An arginine in a loop of the target, a CcdB family protein, anchors this binding site: the starting nanobody lays its CDR3 loop alongside it and holds it through backbone hydrogen bonds. Nearby lie a hydrophobic patch and an acidic stretch. All structures and binding outcomes here are predictions from modeled complexes, not measurements.

The target sequence is: MKQGSIFRRPDNEEYPYFVIAQSGQLEDLNTRVIIPFVRWRPSLPGMSKINPGIMIDGERYILMTQLIQTVYLHELDENDFHSYRPEMRDIIVSAVDFLVTGS

The starting nanobody is: EVQLVESGGGVVQPGGSLRLSCAASGFTFSKRNMYWYRQAAGIERELIASILRSGSTYYVKSVKGRFTISRDNSENTMYLQMNSLRAEDTGLYYCATRVYSGVLLNGPLHWGQGTLVTVSS

Computed backbone of the complex, before any changes:
Amino acid sequence: MKQGSIFRRPDNEEYPYFVIAQSGQLEDLNTRVIIPFVRWRPSLPGMSKINPGIMIDGERYILMTQLIQTVYLHELDENDFHSYRPEMRDIIVSAVDFLVTGS
Amino acid sequence: EVQLVESGGGVVQPGGSLRLSCAASGFTFSKRNMYWYRQAAGIERELIASILRSGSTYYVKSVKGRFTISRDNSENTMYLQMNSLRAEDTGLYYCATRVYSGVLLNGPLHWGQGTLVTVSS
């Protein structure tokens, strides 16, 4: 489960994906930090620095960095794996830096 | 209404075996990750095993190799086969599943009533 891996949430229509945000340097932990995506819709507030958009399977999703959360590794199902997006590292780092530091 | 009913607990000597069952109702069992927890006297409940929707399993170190979790989606039932039981395995055994609350991947747990396992000579 490496940083930038996108997983499905097949039982959640509002938050249908999430990304592993945790660095590979911390792979020995039994927990993983994740950030969920929400499906883009016109009623969402304008994008902020912490809510960048990405395309997944041709549809727009918004990274909800403020909803960062921790899950146990034993609750992540490898069969829910969707794709590996290595470009997500810089996106995640930028969003988390702004969330924490405001800069 | 979510219901989880554990059974199969009892008194057994060290080295013995027990098979616990968890009958589930009130939700789509096949779409849920399921868990076994145990609670010794004076201690918080601890996770001991999980079985995911896919059938993937996880065990904590203290039970790995001795316990086997399984599920039967056609009967809405999860099982825990416990072999080579030790005095330290004594406690209340609970089955559990998460109640998802929208954004949270790991919403709060819903528990059964528990079934008592006593390992003593």
């Amino acid at each position: 489960m490496k940083q930038g891996s996108i997983f499905r949430r097949p039982d959640n229509e509002e938050y249908p994906y999430f990304v592993i945000a945790q660095s590979g340097q911390l792979e020995d932990l039994n927990t993983r930090v994740i950030i969920p995506f929400v499906r883009w819709r016109p009623s969402l507030p304008g994008m902020s620095k912490i809510n960048p958009g990405i395309m997944i399977d041709g549809e727009r999703y918004i990274l909800m960095t403020q909803l960062i959360q921790t899950v146990y590794l034993h609750e992540l199902d490898e069969n829910d794996f969707h794709s590996y997006r290595p470009e997500m590292r810089d996106i995640i780092v930028s969003a988390v830096d702004f969330l924490v530091t405001g800069s | 209404e979510v219901q989880l009913v554990e059974s199969g607990g009892g008194v057994v000597q060290p080295g013995g075996s027990l098979r616990l069952s968890c009958a589930a109702s009130g939700f789509t069992f096949s779409k849920r990750n399921m868990y076994w927890y145990r609670q010794a006297a004076g201690i918080e409940r601890e996770l001991i095993a999980s079985i995911l929707r896919s059938g993937s399993t996880y065990y904590v170190k203290s039970v790995k190799g001795r316990f086997t979790i399984s599920r039967d989606n056609s009967e809405n039932t999860m099982y825990l086969q416990m072999n080579s039981l030790r005095a330290e395995d004594t406690g209340l055994y609970y089955c559990a599943t998460r109640v998802y609350s929208g954004v949270l991947l790991n919403g709060p747990l819903h528990w059964g009533q528990g079934t008592l396992v006593t390992v003593s000579s």

Residues are numbered sequentially along each chain, not by an antibody scheme. Each design makes replacements in the parent sequence, the highest-ranked nanobody so far.

The first design makes V103I in CDR3. Val103 hydrogen-bonds through its backbone to that arginine, target Arg9, and to Gln69, while resting against target Tyr15, Pro36 and Leu67. The replacement is predicted to be harmless but brings no gain, so the parent sequence stays. Isoleucine keeps everything except the Pro36 contact, suggesting that its extra carbon adds little.

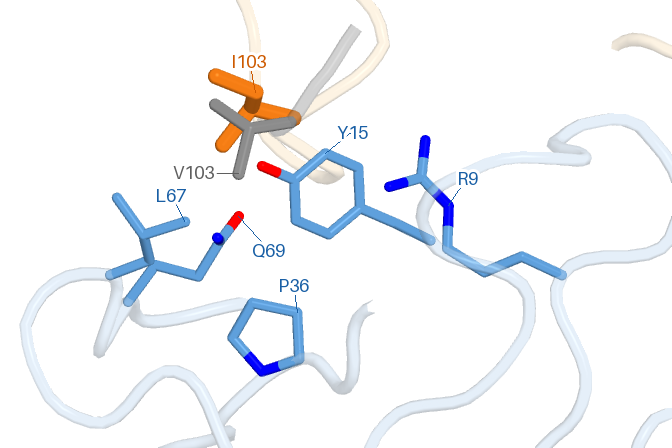
V103I, with the old side chain in gray, the new one in orange, and target Arg9, Tyr15, Pro36, Leu67 and Gln69 in blue. Only one of the repeated predictions is pictured each time, with dashes for its possible hydrogen bonds; a bond that most other predictions lack is treated as absent in the text.

Y35K and V103D together alter the same valine and CDR1's Tyr35, which touches and hydrogen-bonds to target Glu75. This design ranks lower, and its pose is uncertain. Burying aspartate among hydrophobic groups is probably costly, but either replacement could be responsible.

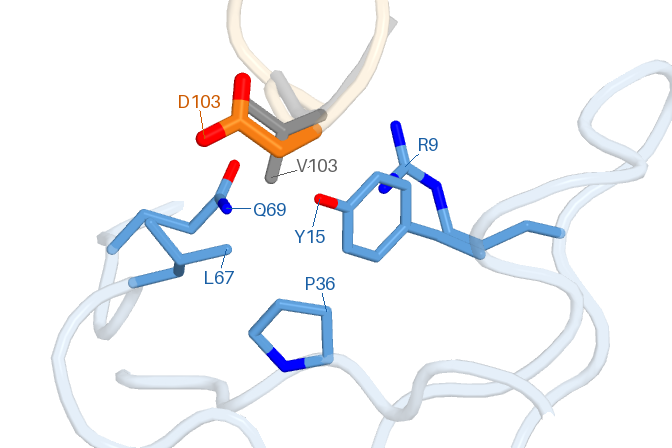
V103D beside target Arg9, Tyr15, Pro36, Leu67 and Gln69.

Next, Y58I is paired with L104I. Tyr58 in CDR2 leans on target His74, and the backbone of Leu104 in CDR3 bonds to target Arg9. The result is a far poorer predicted binder, with no reliable pose. Losing the aromatic ring or placing a branched side chain beside the CDR3 backbone might each matter.

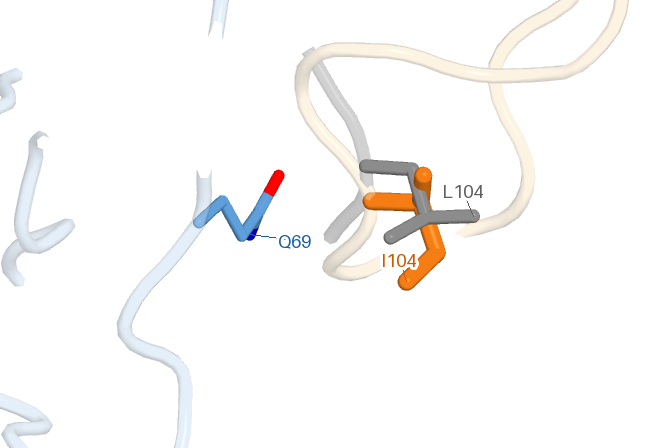
L104I near target Gln69.

S54R and S56A both fall in CDR2. Ser54 hydrogen-bonds to target Asp77 through backbone and side chain and touches target Asn79, whereas Ser56 only grazes Asp77. The pair is predicted to be harmful. No dependable structure shows why, but adding positive charge near an acidic surface is evidently no guarantee of improvement.

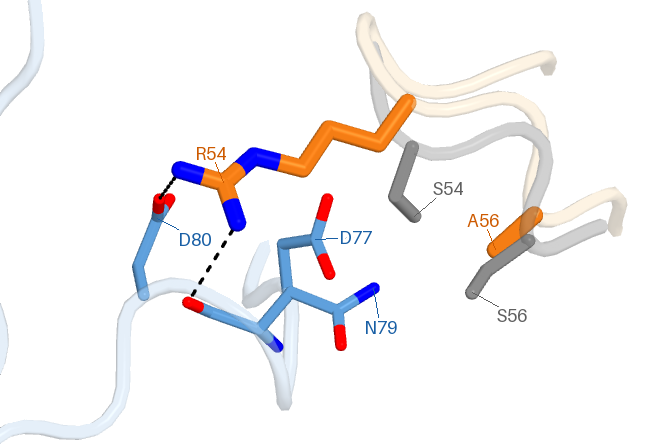
S54R and S56A with target Asp77, Asn79 and Asp80.

S54H changes only Ser54, the partner of target Asp77 and Asn79. It ranks below the parent sequence. Histidine touches both residues and still hydrogen-bonds to Asp77, but the backbone bond disappears. A small side chain probably lets the loop approach closely enough to make that bond.

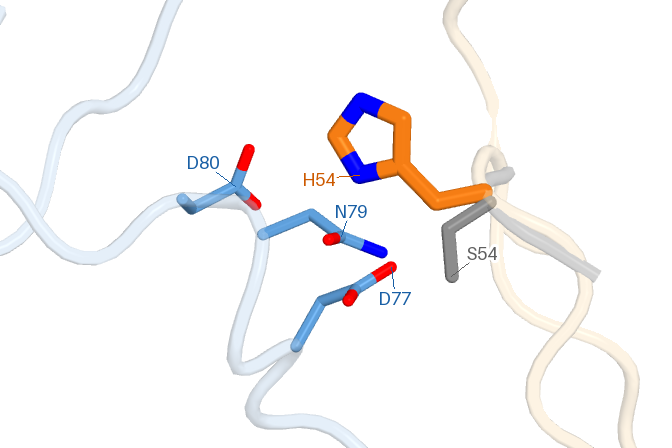
S54H facing target Asp77, Asn79 and Asp80.

S101N replaces a CDR3 serine that has no lasting contact with the target. This design is a better predicted binder and becomes the parent sequence. Asn101 hydrogen-bonds to the backbone of target Asp11 and settles against target Asn12, making backbone and side-chain bonds there. Binder Lys31 also gains a salt bridge to Asp11. The longer amide seems to reach a loop that serine could not.

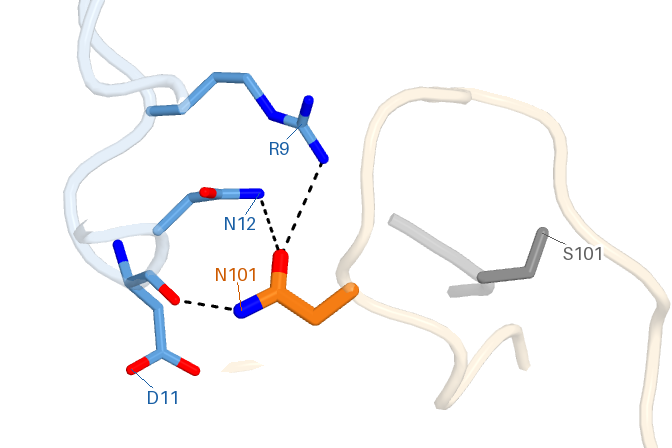
S101N near target Arg9, Asp11 and Asn12, with the old binder laid onto the new pose.

In CDR1, N33G removes a side chain that only brushes target Glu75. The replacement is predicted to destabilize the complex. Gly33 makes no steady contact, and although binder Leu105 gains target Ile34, the binder loses its Lys31 salt bridge and the packing of Tyr35 and Leu47 against the target. Glycine may loosen a loop that positions its neighbors.

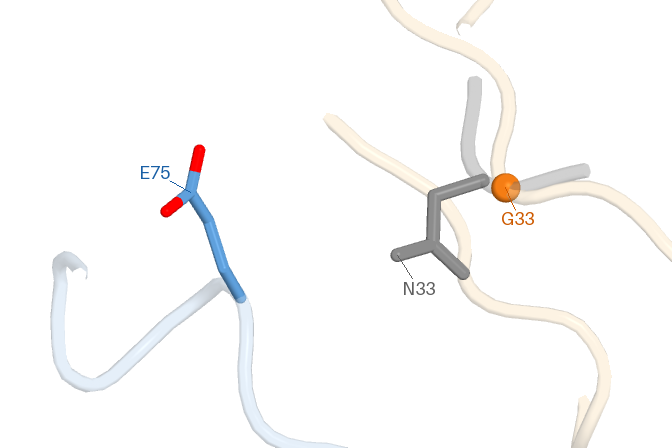
N33G beside target Glu75.

Y58Q exchanges the ring lying against target His74 for a flexible amide. The design ranks far lower and cannot be placed reliably on the target. With position 58 now changed alone, the loss of tyrosine's broad, flat surface is a plausible cause.

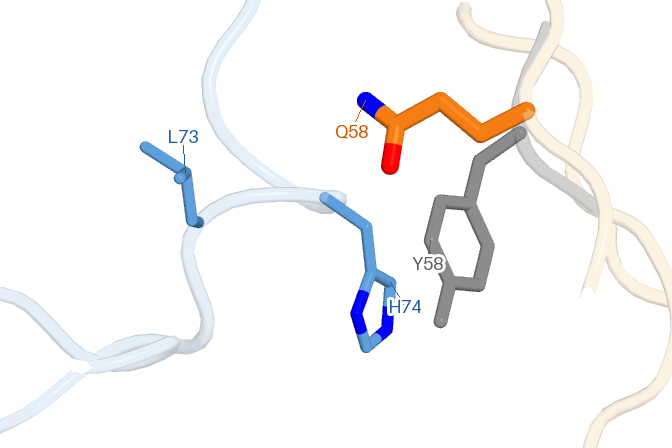
Y58Q with target Leu73 and His74.

R53L alters CDR2's Arg53, which rests on target Pro10 and forms a salt bridge with target Asp80. It is predicted to be very harmful, and no clear pose emerges. Leucine offers hydrocarbon but nothing to pair with a carboxylate, which likely explains the drop.

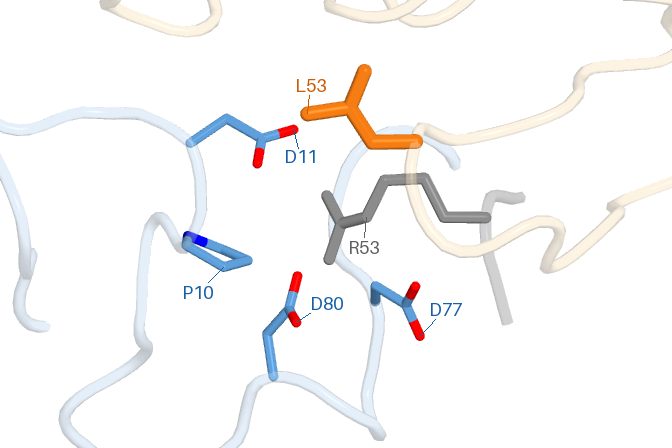
R53L among target Pro10, Asp11, Asp77 and Asp80.

Another design combines S56D and N106S. Binder Ser56 now has no stable partner, while Asn106 in CDR3 hydrogen-bonds to the backbone of target Thr70. The combination is a poorer predicted binder. Asp56 sits close to the like charge of target Asp77, and Ser106 merely skims the surface. Repulsion, the lost bond or both could be to blame.

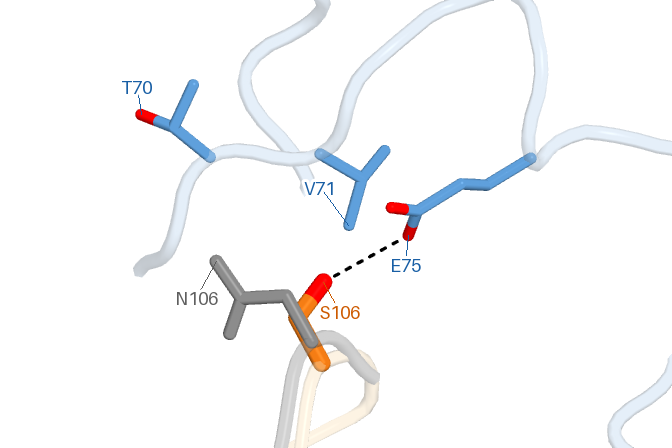
N106S near target Thr70, Val71 and Glu75.

R53Y puts an aromatic ring in place of the arginine that spans target Pro10 and Asp80. This design ranks lower. Tyrosine touches both and hydrogen-bonds to Asp80, probably only a partial substitute for the salt bridge. Binder Leu105 gains target Ile34, but the binder's Lys31, Ser54 and Asn101 each lose a polar interaction.

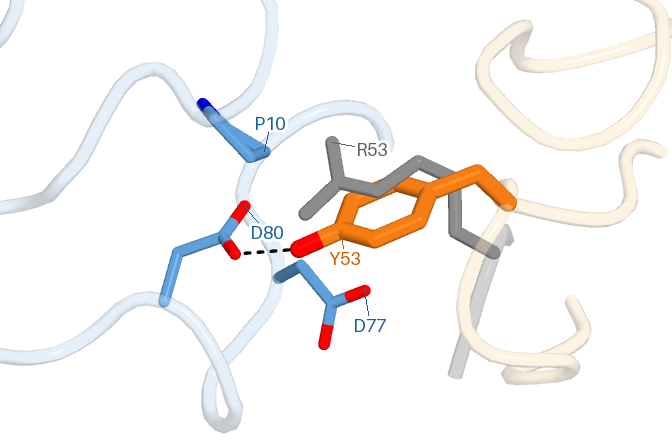
R53Y with target Pro10, Asp77 and Asp80.

R53I offers target Pro10 and Asp80 a branched hydrocarbon instead of that arginine. It is predicted to destabilize the complex greatly, leaving the pose unresolved. Isoleucine, like leucine, cannot bond to Asp80, so the apparent preference is positive charge first, a neutral hydrogen-bond donor second, and plain hydrocarbon last.

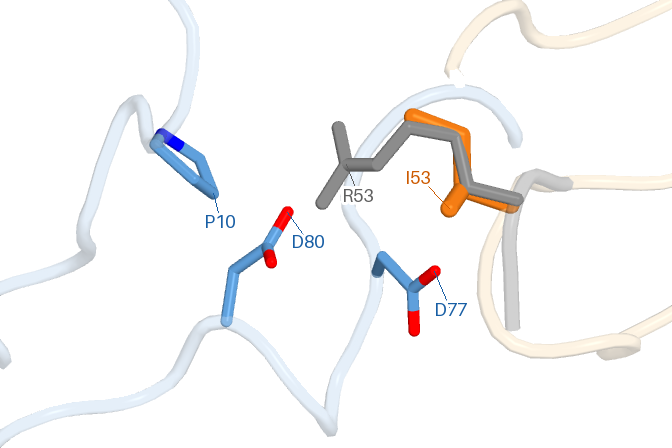
R53I near target Pro10, Asp77 and Asp80, with the variant laid onto the earlier design's pose.

K31Y replaces the CDR1 lysine that touches target Asp11 and pairs with its charge. The replacement is predicted to be harmful. Tyrosine still touches Asp11, but the salt bridge goes, as do binder Asn101's hydrogen bonds to target Asp11 and Asn12. The bulky ring may disturb this shared polar network.

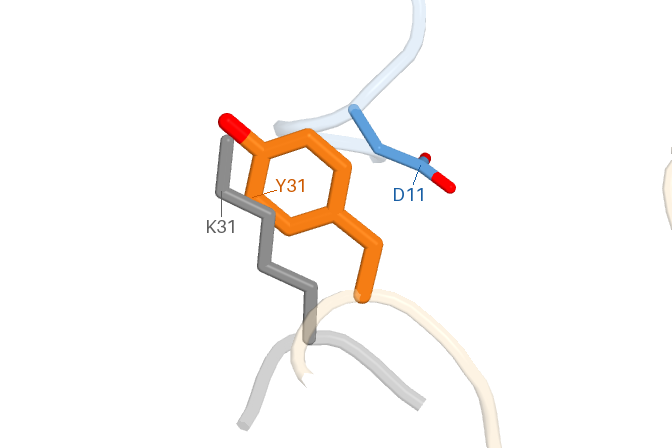
K31Y beside target Asp11.

S50F enlarges a CDR2 serine that scarcely reaches target His74. The design ranks lower than its parent. Phenylalanine presses against target His74 and Glu75, but the binder's framework Leu47 loses His74, and its Lys31 and Asn101 lose their bonds to target Asp11. The added bulk may shift the whole nanobody.

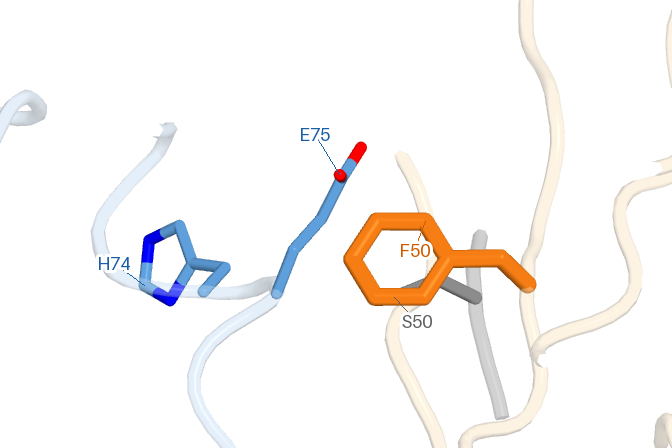
S50F facing target His74 and Glu75.

V103P changes the CDR3 valine, which in this parent bonds through its backbone to target Arg9 and Gln69 and touches target Tyr15 and Leu67. It is predicted to stabilize the complex and is carried forward. Proline keeps those contacts. Binder Arg32 and Leu105 gain target Asp11 and Ile34 respectively, while binder Leu47 loses its contact and Asn101 some hydrogen bonding. These trades do not clearly explain the gain; proline may hold the loop in its bound shape.

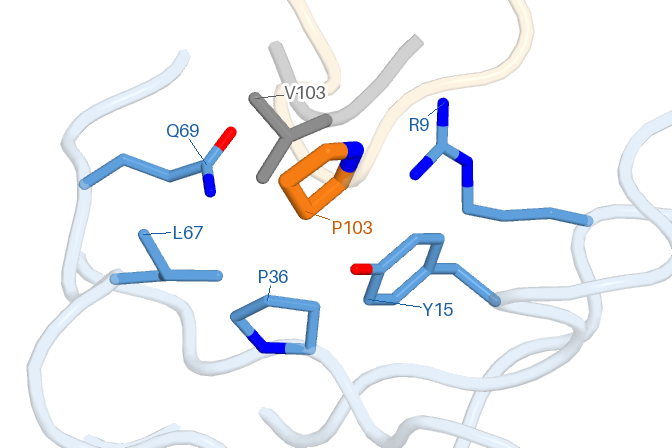
V103P among target Arg9, Tyr15, Pro36, Leu67 and Gln69.

Next door, G102S adds a side chain to a glycine whose backbone bonds to target Arg9 and Asn12. The design ranks about level, and the parent sequence is unchanged. Serine preserves those bonds, while binder Tyr100 and Asn101 adjust their contacts along the same target loop. The backbone appears to do the work here.

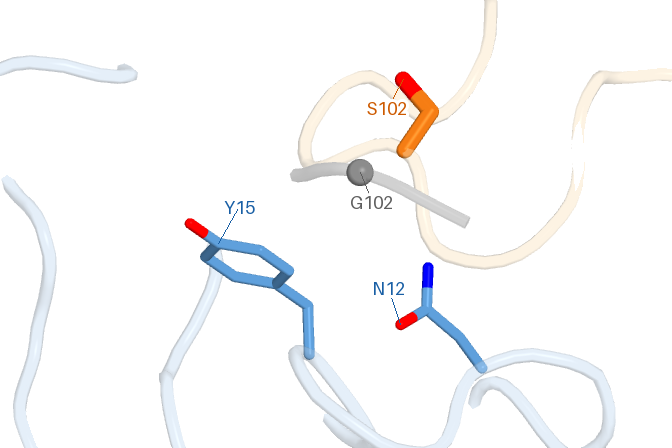
G102S near target Asn12 and Tyr15.

L52W enlarges a CDR2 leucine lying across target Glu75 and Asp77. This is a poorer predicted binder. Tryptophan additionally reaches target His74, and binder Asn106 gains a hydrogen bond to Glu75, but binder Tyr35 loses its own and Ser54 loses its backbone bond to Asp77. The large ring may wedge CDR2 away from its close fit.

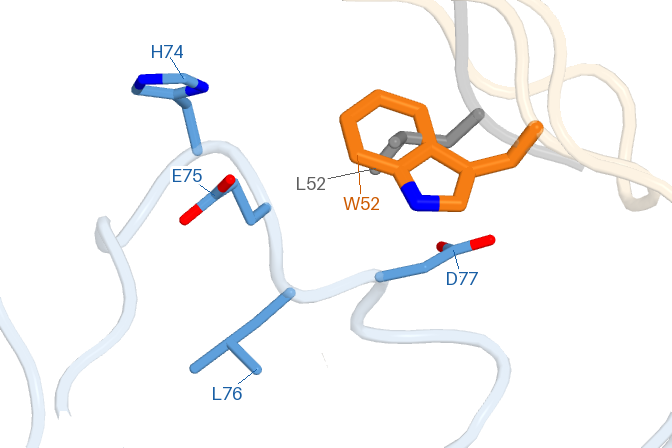
L52W with target His74, Glu75, Leu76 and Asp77.

K31S and L104W come together. Binder Lys31 by now only grazes target Asp11, and Leu104 contributes a backbone bond to target Arg9. The pair is predicted to be helpful, and both enter the parent sequence. Ser31 remains peripheral, while Trp104 keeps the bond and spreads onto target Leu67 and Gln69. Binder Tyr35 and Arg98 lose their bonds to target Glu75. The new packing plausibly outweighs that loss, though neither replacement is tested alone.

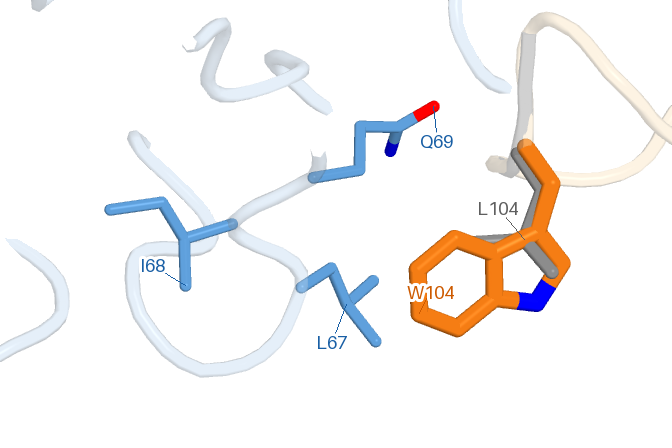
L104W beside target Leu67, Ile68 and Gln69.

Y58N puts a short amide where tyrosine meets target His74. The design ranks far lower. Asn58 still touches His74, so the contacts alone do not explain the fall. As with glutamine, the missing ring is the likely cause.

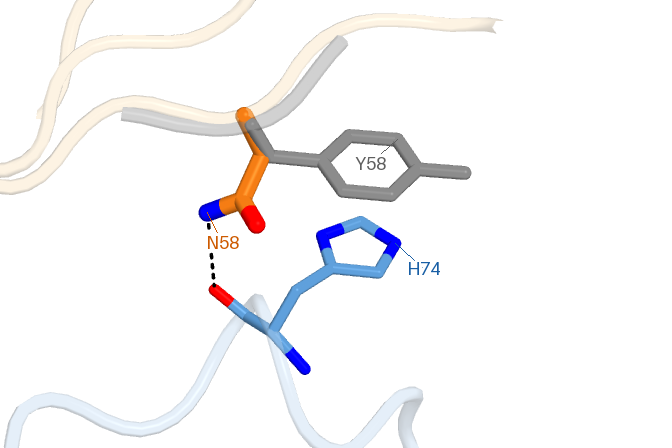
Y58N next to target His74.

The best design overall carries K31S, S101N, V103P and L104W, and is a far better predicted binder than the start, with a confidently modeled interface.

Its sequence is: EVQLVESGGGVVQPGGSLRLSCAASGFTFSSRNMYWYRQAAGIERELIASILRSGSTYYVKSVKGRFTISRDNSENTMYLQMNSLRAEDTGLYYCATRVYNGPWLNGPLHWGQGTLVTVSS

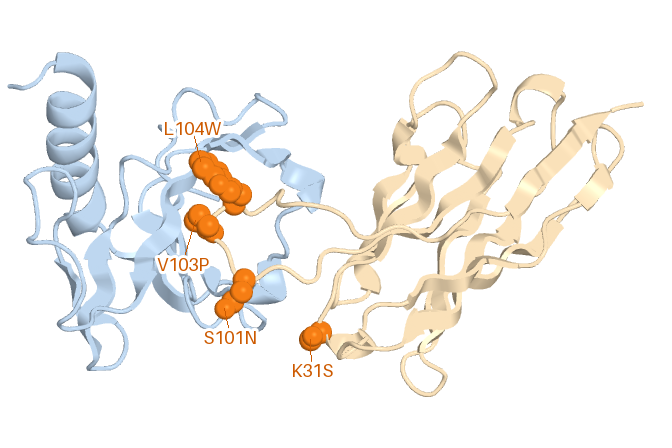
The final complex, with the target in pale blue, the binder in pale orange, and side chains that differ from the start as orange spheres.

Against this target, the predictions favor a CDR3 whose backbone at positions 102 to 105 hydrogen-bonds to target Arg9, Asn12 and Gln69. Glycine or serine suits 102, and proline is preferred at 103, against target Tyr15 and Leu67. Tryptophan at 104, tested alongside Ser31, adds packing, and Leu105 covers target Phe18, Ile34 and Val71. Asparagine is favored at 101, although its contacts do not persist in the best design, where binder Arg32 pairs with target Asp11 and binder Asn106 bonds to target Glu75.

In CDR2, the predictions favor arginine at 53 for target Asp80, leucine at 52 and a small serine at 54 for target Asp77, and tyrosine's ring at 58 for target His74. They disfavor extra bulk at binder positions 50, 52 and 54, plain hydrocarbon at 53, amides at 58, tyrosine at 31 and glycine at 33. Acidic residues at 56 or 103 also look risky, though that evidence comes only from paired replacements.